The starting design was a 119-residue nanobody that sat mainly against a helical stretch of its target, chicken RecQ-mediated genome instability protein 2. All structures and binding effects described here were computed rather than measured.

Target sequence: MAGEAASPPLKVLAAQLRAAGRGAGGTWRLSRTETGRAPLCLRAVWMQGTVLQVERGGGGSARLRDGSGHFTVLGVEDVPRGRPCLSAGKYVMVMGMVRACSPEPVLRAIKMTDLSENPVHEEMWGLEVEELHRVIP

Starting nanobody: DVQLVESGGGLVQAGGSLRLSCAASGFTFSRFAMYWGRQAPGKGREWVSGIAAVTGRAAYASSVKGRFTISRDNAKNTLYLQMNNLKPEDTALYYCARLEEYDPLIFYWGQGTQVTVSS

Backbone model:
């Protein structure tokens, strides 16, 4: 696979996705004009959050919250190791494809991981997102 | 290979201070967040502090906040933990860690340095 055809997933917060704009070709973009940097393309993302509500059936969905807002994840029953993450109160990491950004972000899940056993992940997430957005050219 | 070597531990009386160091090699230190963890006798490992690679922003476990300060020197590939107002419950083996790049459940750990706080 050529490197230009596959971008690594971006770490983002729910509020950042909700504020994303539409780019050419129907892609979502996160503006960084305050620092003079090029926008970030939002296709595959990493997000973390606490599970609030789970809906079964049709591949399932879950509504999550990070410190900045809410987002919904579709297809949660269809991914490896997704089912152990599907309880209210679990803190999870999701890799997914952005499907919608407003009024509430929606992802289609690709990978899920239960991070509940180590509180360091939640405590560091905002700092990791900030770090990534600062260092990407 | 990732190598993390801790130093600076020792015996100290309650209320005292220690500064731990962690020398890192085998990876580009300036590109990774770094962490301190500890393990008291008979207990599992617990998180102590973490620090971002470039911004230097830090997070702390509630039990050490206000008493411990994590810092890093990217030019020297070294992570630090300044521990002030030490308490007997801080007695533990302290080790630095780096997350595996693609799996948030895996850390690379050093061998650790013992901190013993006497009452």
């Amino acid at each position: 696979m050529a490197g230009e055809a596959a971008s690594p997933p971006l770490k983002v917060l729910a509020a950042q996705l909700r504020a994303a704009g539409r780019g050419a070709g129907g892609t979502w973009r996160l503006s960084r004009t305050e620092t003079g940097r090029a926008p970030l393309c939002l296709r595959a993302v990493w997000m973390q959050g606490t599970v609030l509500q789970v809906e079964r059936g049709g591949g399932g969905s879950a509504r999550l919250r990070d410190g900045s807002g809410h987002f919904t994840v579709l297809g949660v029953e269809d991914v490896p190791r997704g089912r152990p993450c599907l309880s209210a109160g679990k803190y999870v990491m999701v890799m997914g494809m952005v499907r919608a950004c407003s009024p509430e972000p929606v992802l289609r899940a690709i990978k899920m991981t239960d991070l509940s056993e180590n509180p360091v992940h939640e405590e560091m997430w905002g700092l990791e997102v900030e770090e990534l957005h600062r260092v990407i050219p | 290979d990732v190598q993390l070597v801790e130093s600076g531990g020792g015996l100290v009386q309650a209320g005292g201070s220690l500064r731990l160091s962690c020398a890192a090699s085998g990876f580009t230190f300036s590109r990774f967040a770094m962490y301190w963890g500890r393990q008291a006798p008979g207990k599992g490992r617990e998180w102590v502090s973490g620090i971002a690679a470039v911004t230097g922003r830090a997070a702390y476990a509630s039990s050490v906040k206000g008493r411990f300060t994590i810092s890093r020197d990217n030019a020297k590939n070294t992570l630090y933990l300044q521990m002030n107002n030490l308490k007997p419950e801080d007695t533990a083996l302290y080790y630095c860690a780096r997350l595996e790049e693609y799996d948030p459940l895996i850390f690379y750990w050093g061998q650790g340095t013992q901190v013993t706080v006497s009452s």

Numbering runs sequentially along each chain, without an antibody scheme. The binder's CDR2 gathered around target Glu131, making backbone hydrogen bonds at Ala53, Val54 and Thr55, while its Arg57 lay against target Leu127 and formed a salt bridge with Glu130. Binder Tyr35 in CDR1 and Trp47 in the framework together covered target Val120, Glu123 and Met124. In CDR3, Leu99, Pro104 and Phe107 met target His121, and Pro104 and Leu105 also reached the target's strands.

In the I51Y mutant, the binder's predicted hold on the target was weaker. This CDR2 position only grazed target Met124 with either side chain. The pose shifted, and the backbone hydrogen bonds to target Glu131 passed from binder Ala53 and Val54 to Phe32 and Ala33. The larger ring probably disturbed the loop's seating.

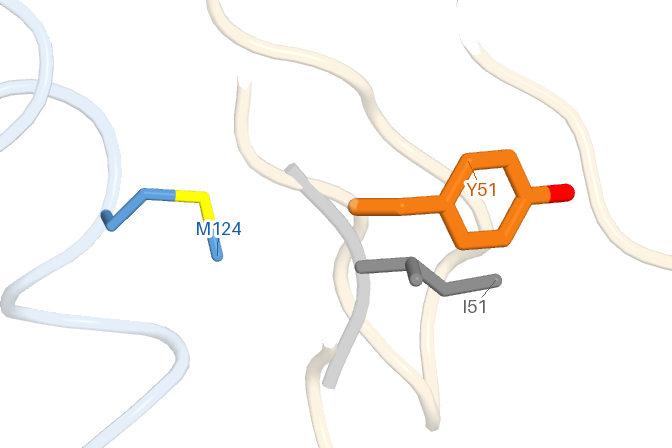
I51Y is shown near target Met124, with the old side chain gray, the new one orange and the target residue blue. Only one of the repeated predictions is pictured each time, with dashes for its possible hydrogen bonds; the text follows the consensus of the predictions, so the two can differ.

G50F also came out behind the incumbent, still the starting design, in predicted binding. Binder Gly50 had scarcely reached target Met124, whereas phenylalanine pressed against Met124, Leu127 and Glu128. However, the binder moved, its Thr55 losing hydrogen bonds to target Glu131 and its Tyr35 leaving target Val120. The added contact apparently did not repay the displacement.

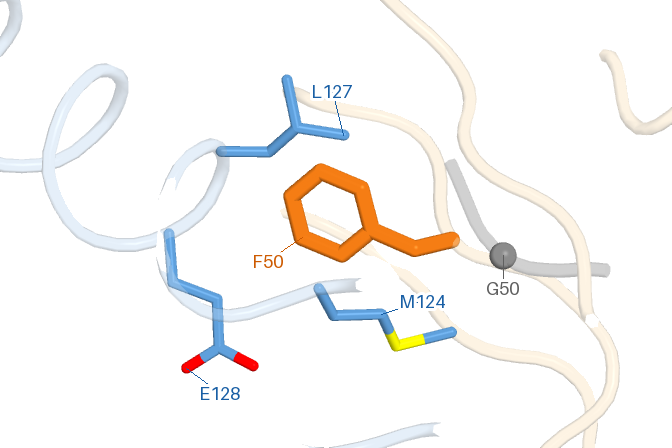
G50F is shown with target Met124, Leu127 and Glu128.

A53G was predicted to strengthen binding, and this mutant became the incumbent. Binder position 53 gave up its backbone hydrogen bond to target Glu131, keeping only a glancing contact, while neighbouring Ala52 settled against that glutamate. Glycine allows backbone angles that alanine disfavors, so my guess is that CDR2 fitted around Glu131 more comfortably.

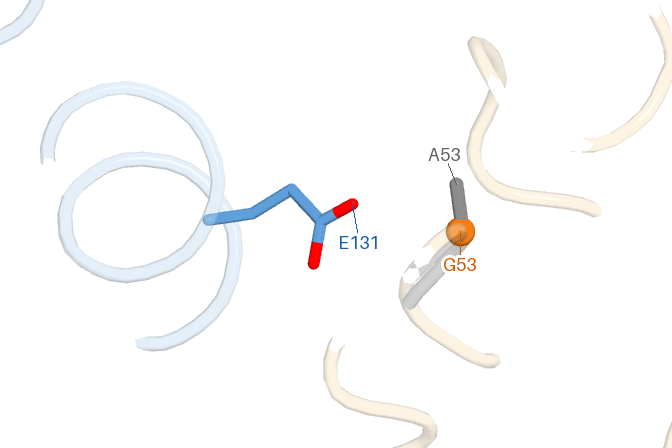
A53G is shown beside target Glu131.

A58T rendered the binder far less potent in modelled binding. Binder Ala58 had brushed target Leu127, but threonine found no lasting contact. The pose changed, pulling binder Ala52 off target Glu131 and Trp47 off target Val120. A larger side chain may be hard to accommodate in this part of CDR2.

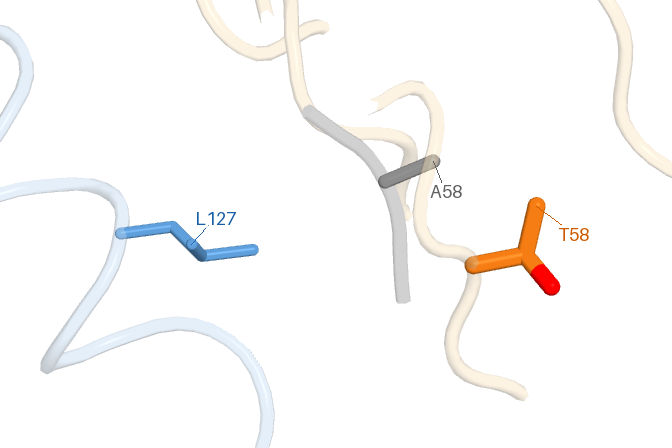
A58T is shown near target Leu127.

With E101A engineered into CDR3, the binder was predicted to be a looser partner. Its Glu101 had made no stable target contact, while alanine gained a backbone hydrogen bond to target Lys11 in an altered pose. Binder Ala52 and Val54 lost contacts with target Glu131. Glu101 may have supported the original arrangement indirectly, though the contacts do not show how.

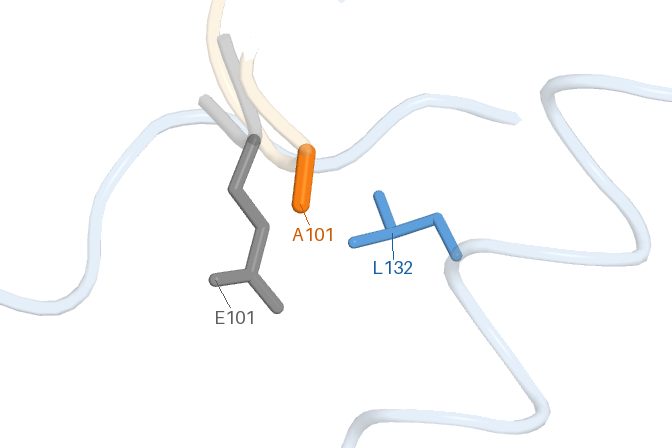
E101A is shown near target Leu132, with the old binder laid onto the new pose.

After G50I, the complex was expected to form far less readily. Isoleucine rested on target Met124, which glycine had only skimmed, and binder Val54 and Thr55 gained contact with target Arg134. But binder Tyr35 lost its contact with target Val120 and a hydrogen bond it had made to Glu128 in the incumbent. Both bulky replacements at position 50 thus parted Tyr35 from target Val120, suggesting little room to spare.

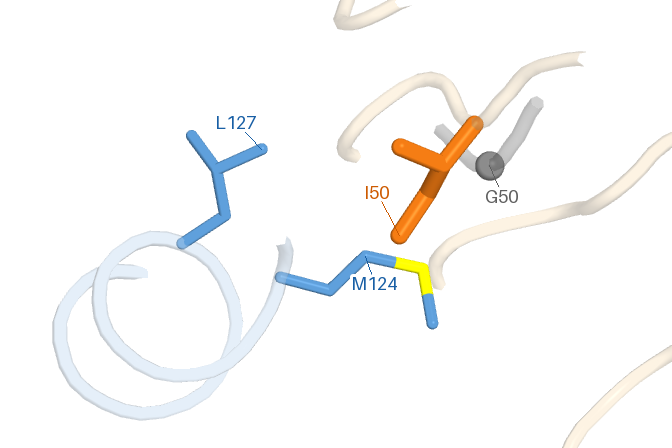
G50I is shown with target Met124 and Leu127.

When I51Y was made again, now alongside Gly53, the computed hold was far weaker. Tyrosine, like isoleucine, remained at the fringe of target Met124. The binder shifted again, losing Ala52's contact and Thr55's backbone hydrogen bond with target Glu131. I would read binder Ile51 as a support for the loop's shape.

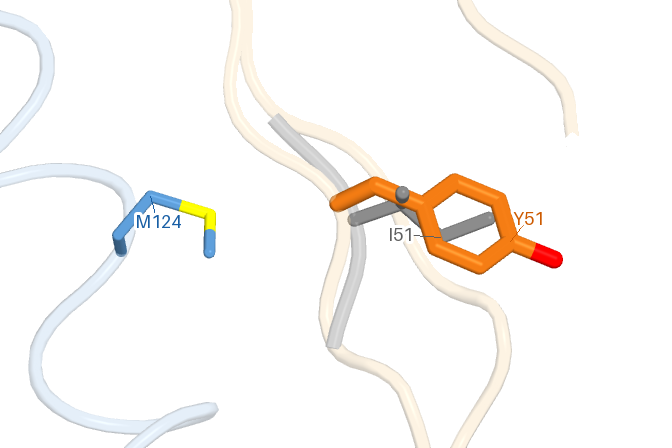
I51Y is shown beside target Met124.

V54I came out about level with the incumbent in predicted binding and was not kept. Isoleucine preserved valine's backbone hydrogen bond to target Glu131 and its contacts with Glu131 and Val135, as might be expected of another beta-branched hydrophobic residue. Gains elsewhere, including a salt bridge from binder Asp103 to target Arg81, brought no clear advantage.

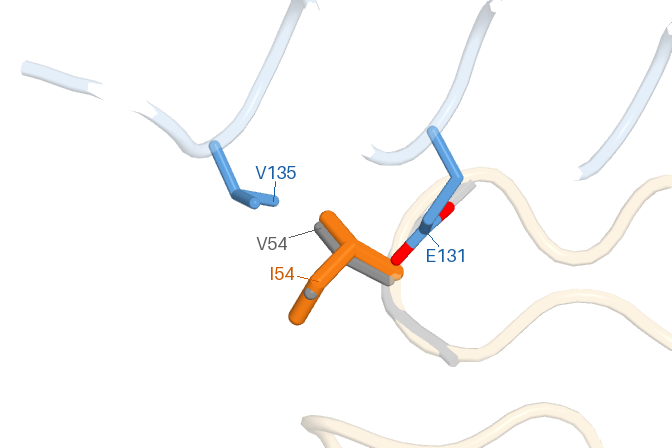
V54I is shown with target Glu131 and Val135.

A58L was expected to weaken binding greatly. Leucine lost alanine's light touch on target Leu127, and in the displaced pose binder Tyr35 gave up target Val120 and its hydrogen bond to Glu128. Since polar threonine and hydrophobic leucine both fared badly, size seemed the likelier problem at binder position 58.

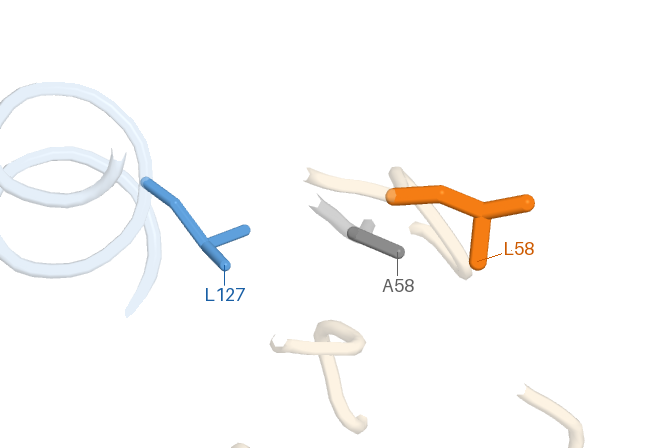
A58L is shown near target Leu127.

R57K rendered the binder more potent in predicted binding and joined A53G in the incumbent. Arginine had by then been lying against target Leu127 and Glu130, with a salt bridge to the latter, and lysine retained all of this. Binder Thr55 additionally met target Arg134. The slimmer side chain may have let CDR2 settle closer while still offering a hydrocarbon stem to the leucine and a positive charge to the glutamate.

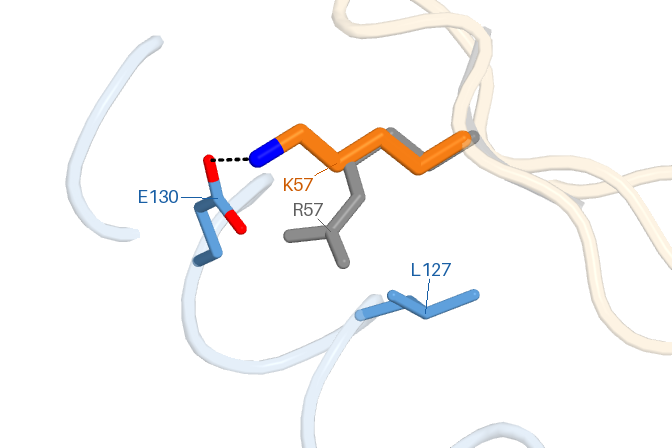
R57K is shown with target Leu127 and Glu130.

With F107W built in, the target had a slightly tighter partner in the model, and the replacement was carried forward. In the incumbent, binder Phe107 had only skirted target Asn118 and Val120, whereas tryptophan lay against Val120. Its broader ring plausibly closed a small gap to this hydrophobic side chain.

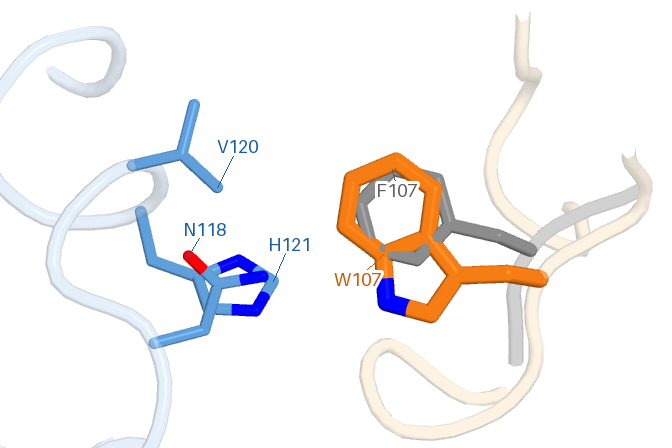
F107W is shown with target Asn118, Val120 and His121.

After L105S, the complex was predicted to form about as readily, and leucine stayed. This CDR3 position traded contact with target Thr113 for a hydrogen bond to target Arg81. Binder Trp107 gained contact with target His121, while Pro104 lost its backbone hydrogen bond there and CDR2 exchanged some contacts. The gains and losses apparently cancelled.

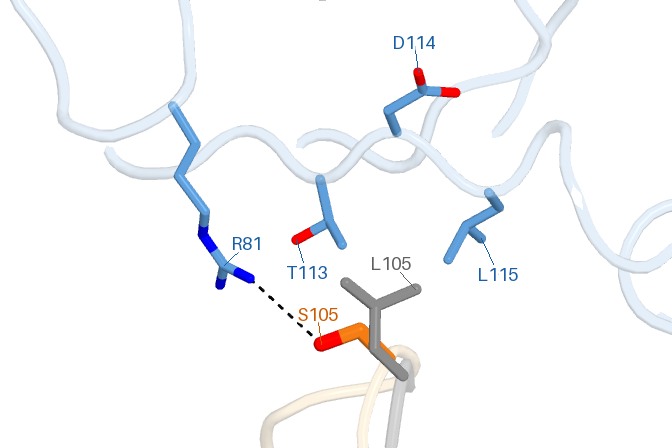
L105S is shown with target Arg81, Thr113, Asp114 and Leu115.

In the V54L mutant, the modelled hold was weaker. Leucine kept the backbone hydrogen bond to target Glu131 and still reached Val135, but no longer nestled against the glutamate. It branches one carbon farther out than valine or isoleucine, which may suit this surface less well.

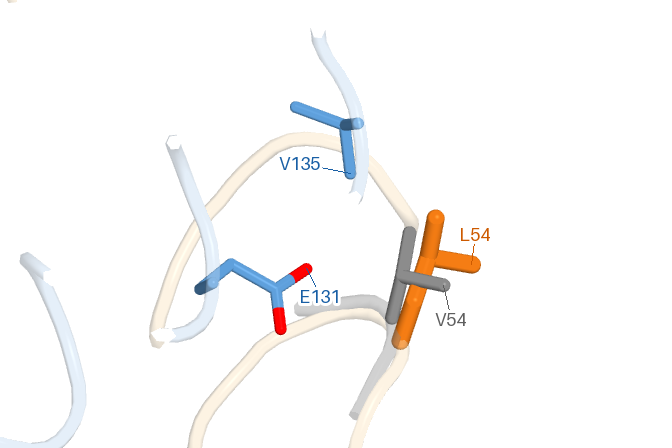
V54L is shown with target Glu131 and Val135.

L99Q fell behind the incumbent in computed binding. Binder Leu99 had leaned on target His121, but glutamine instead hydrogen-bonded to target Lys11. The binder moved, with its Trp47 leaving target Pro119 and Glu123 and its Ala52 leaving target Glu131. A nonpolar side chain against the histidine ring probably helped to fix the pose.

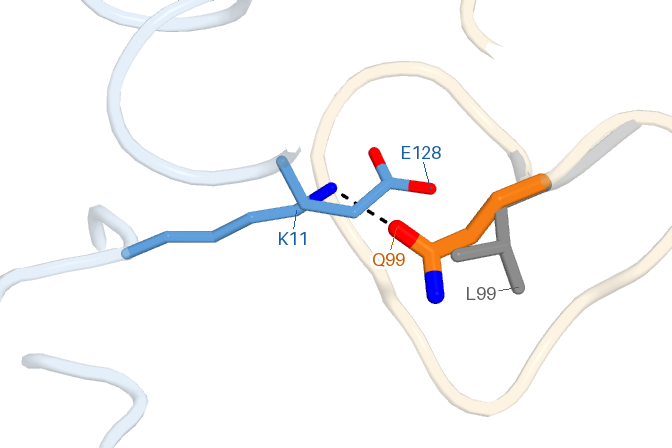
L99Q is shown with target Lys11 and Glu128, with the old binder laid onto the new pose.

V54H was predicted to weaken binding. Histidine kept valine's contacts with target Glu131 and Val135 and added a hydrogen bond to Glu131. However, neighbouring binder Thr55 lost a hydrogen bond and close contact with that glutamate, along with its contact with target Arg134. The two binder residues may have competed for the same carboxylate.

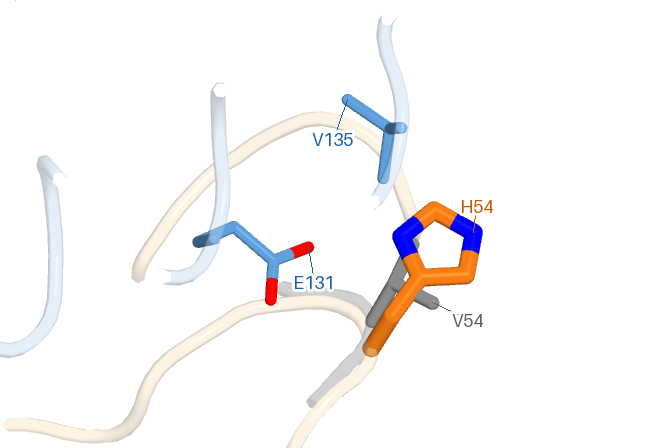
V54H is shown with target Glu131 and Val135.

The best design of the series combined A53G, R57K and F107W. It ranked far above the start in predicted binding, and its interface was modelled with confidence.

Final nanobody: DVQLVESGGGLVQAGGSLRLSCAASGFTFSRFAMYWGRQAPGKGREWVSGIAGVTGKAAYASSVKGRFTISRDNAKNTLYLQMNNLKPEDTALYYCARLEEYDPLIWYWGQGTQVTVSS

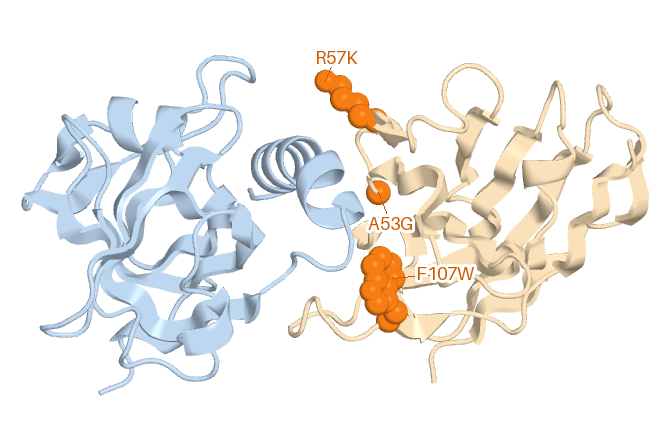
The whole final complex is shown with the target pale blue, the binder pale orange and the side chains that differ from the start as orange spheres.

For this target, the predictions favored a binder with CDR2 fitted closely around target Glu131. On the binder, that meant glycine at 53, valine or isoleucine at 54, a hydrogen-bonding threonine at 55, and lysine at 57 to pair with target Glu130. The binder's aromatic Tyr35, Trp47 and Trp107 covered the patch around target Val120, while its nonpolar Leu99 and the backbone of Pro104 held target His121. Binder position 105 accepted either leucine or serine. The predictions disfavored added bulk at binder positions 50, 51 and 58, leucine or histidine at 54, glutamine at 99 and alanine at 101, even where those replacements brought new contacts.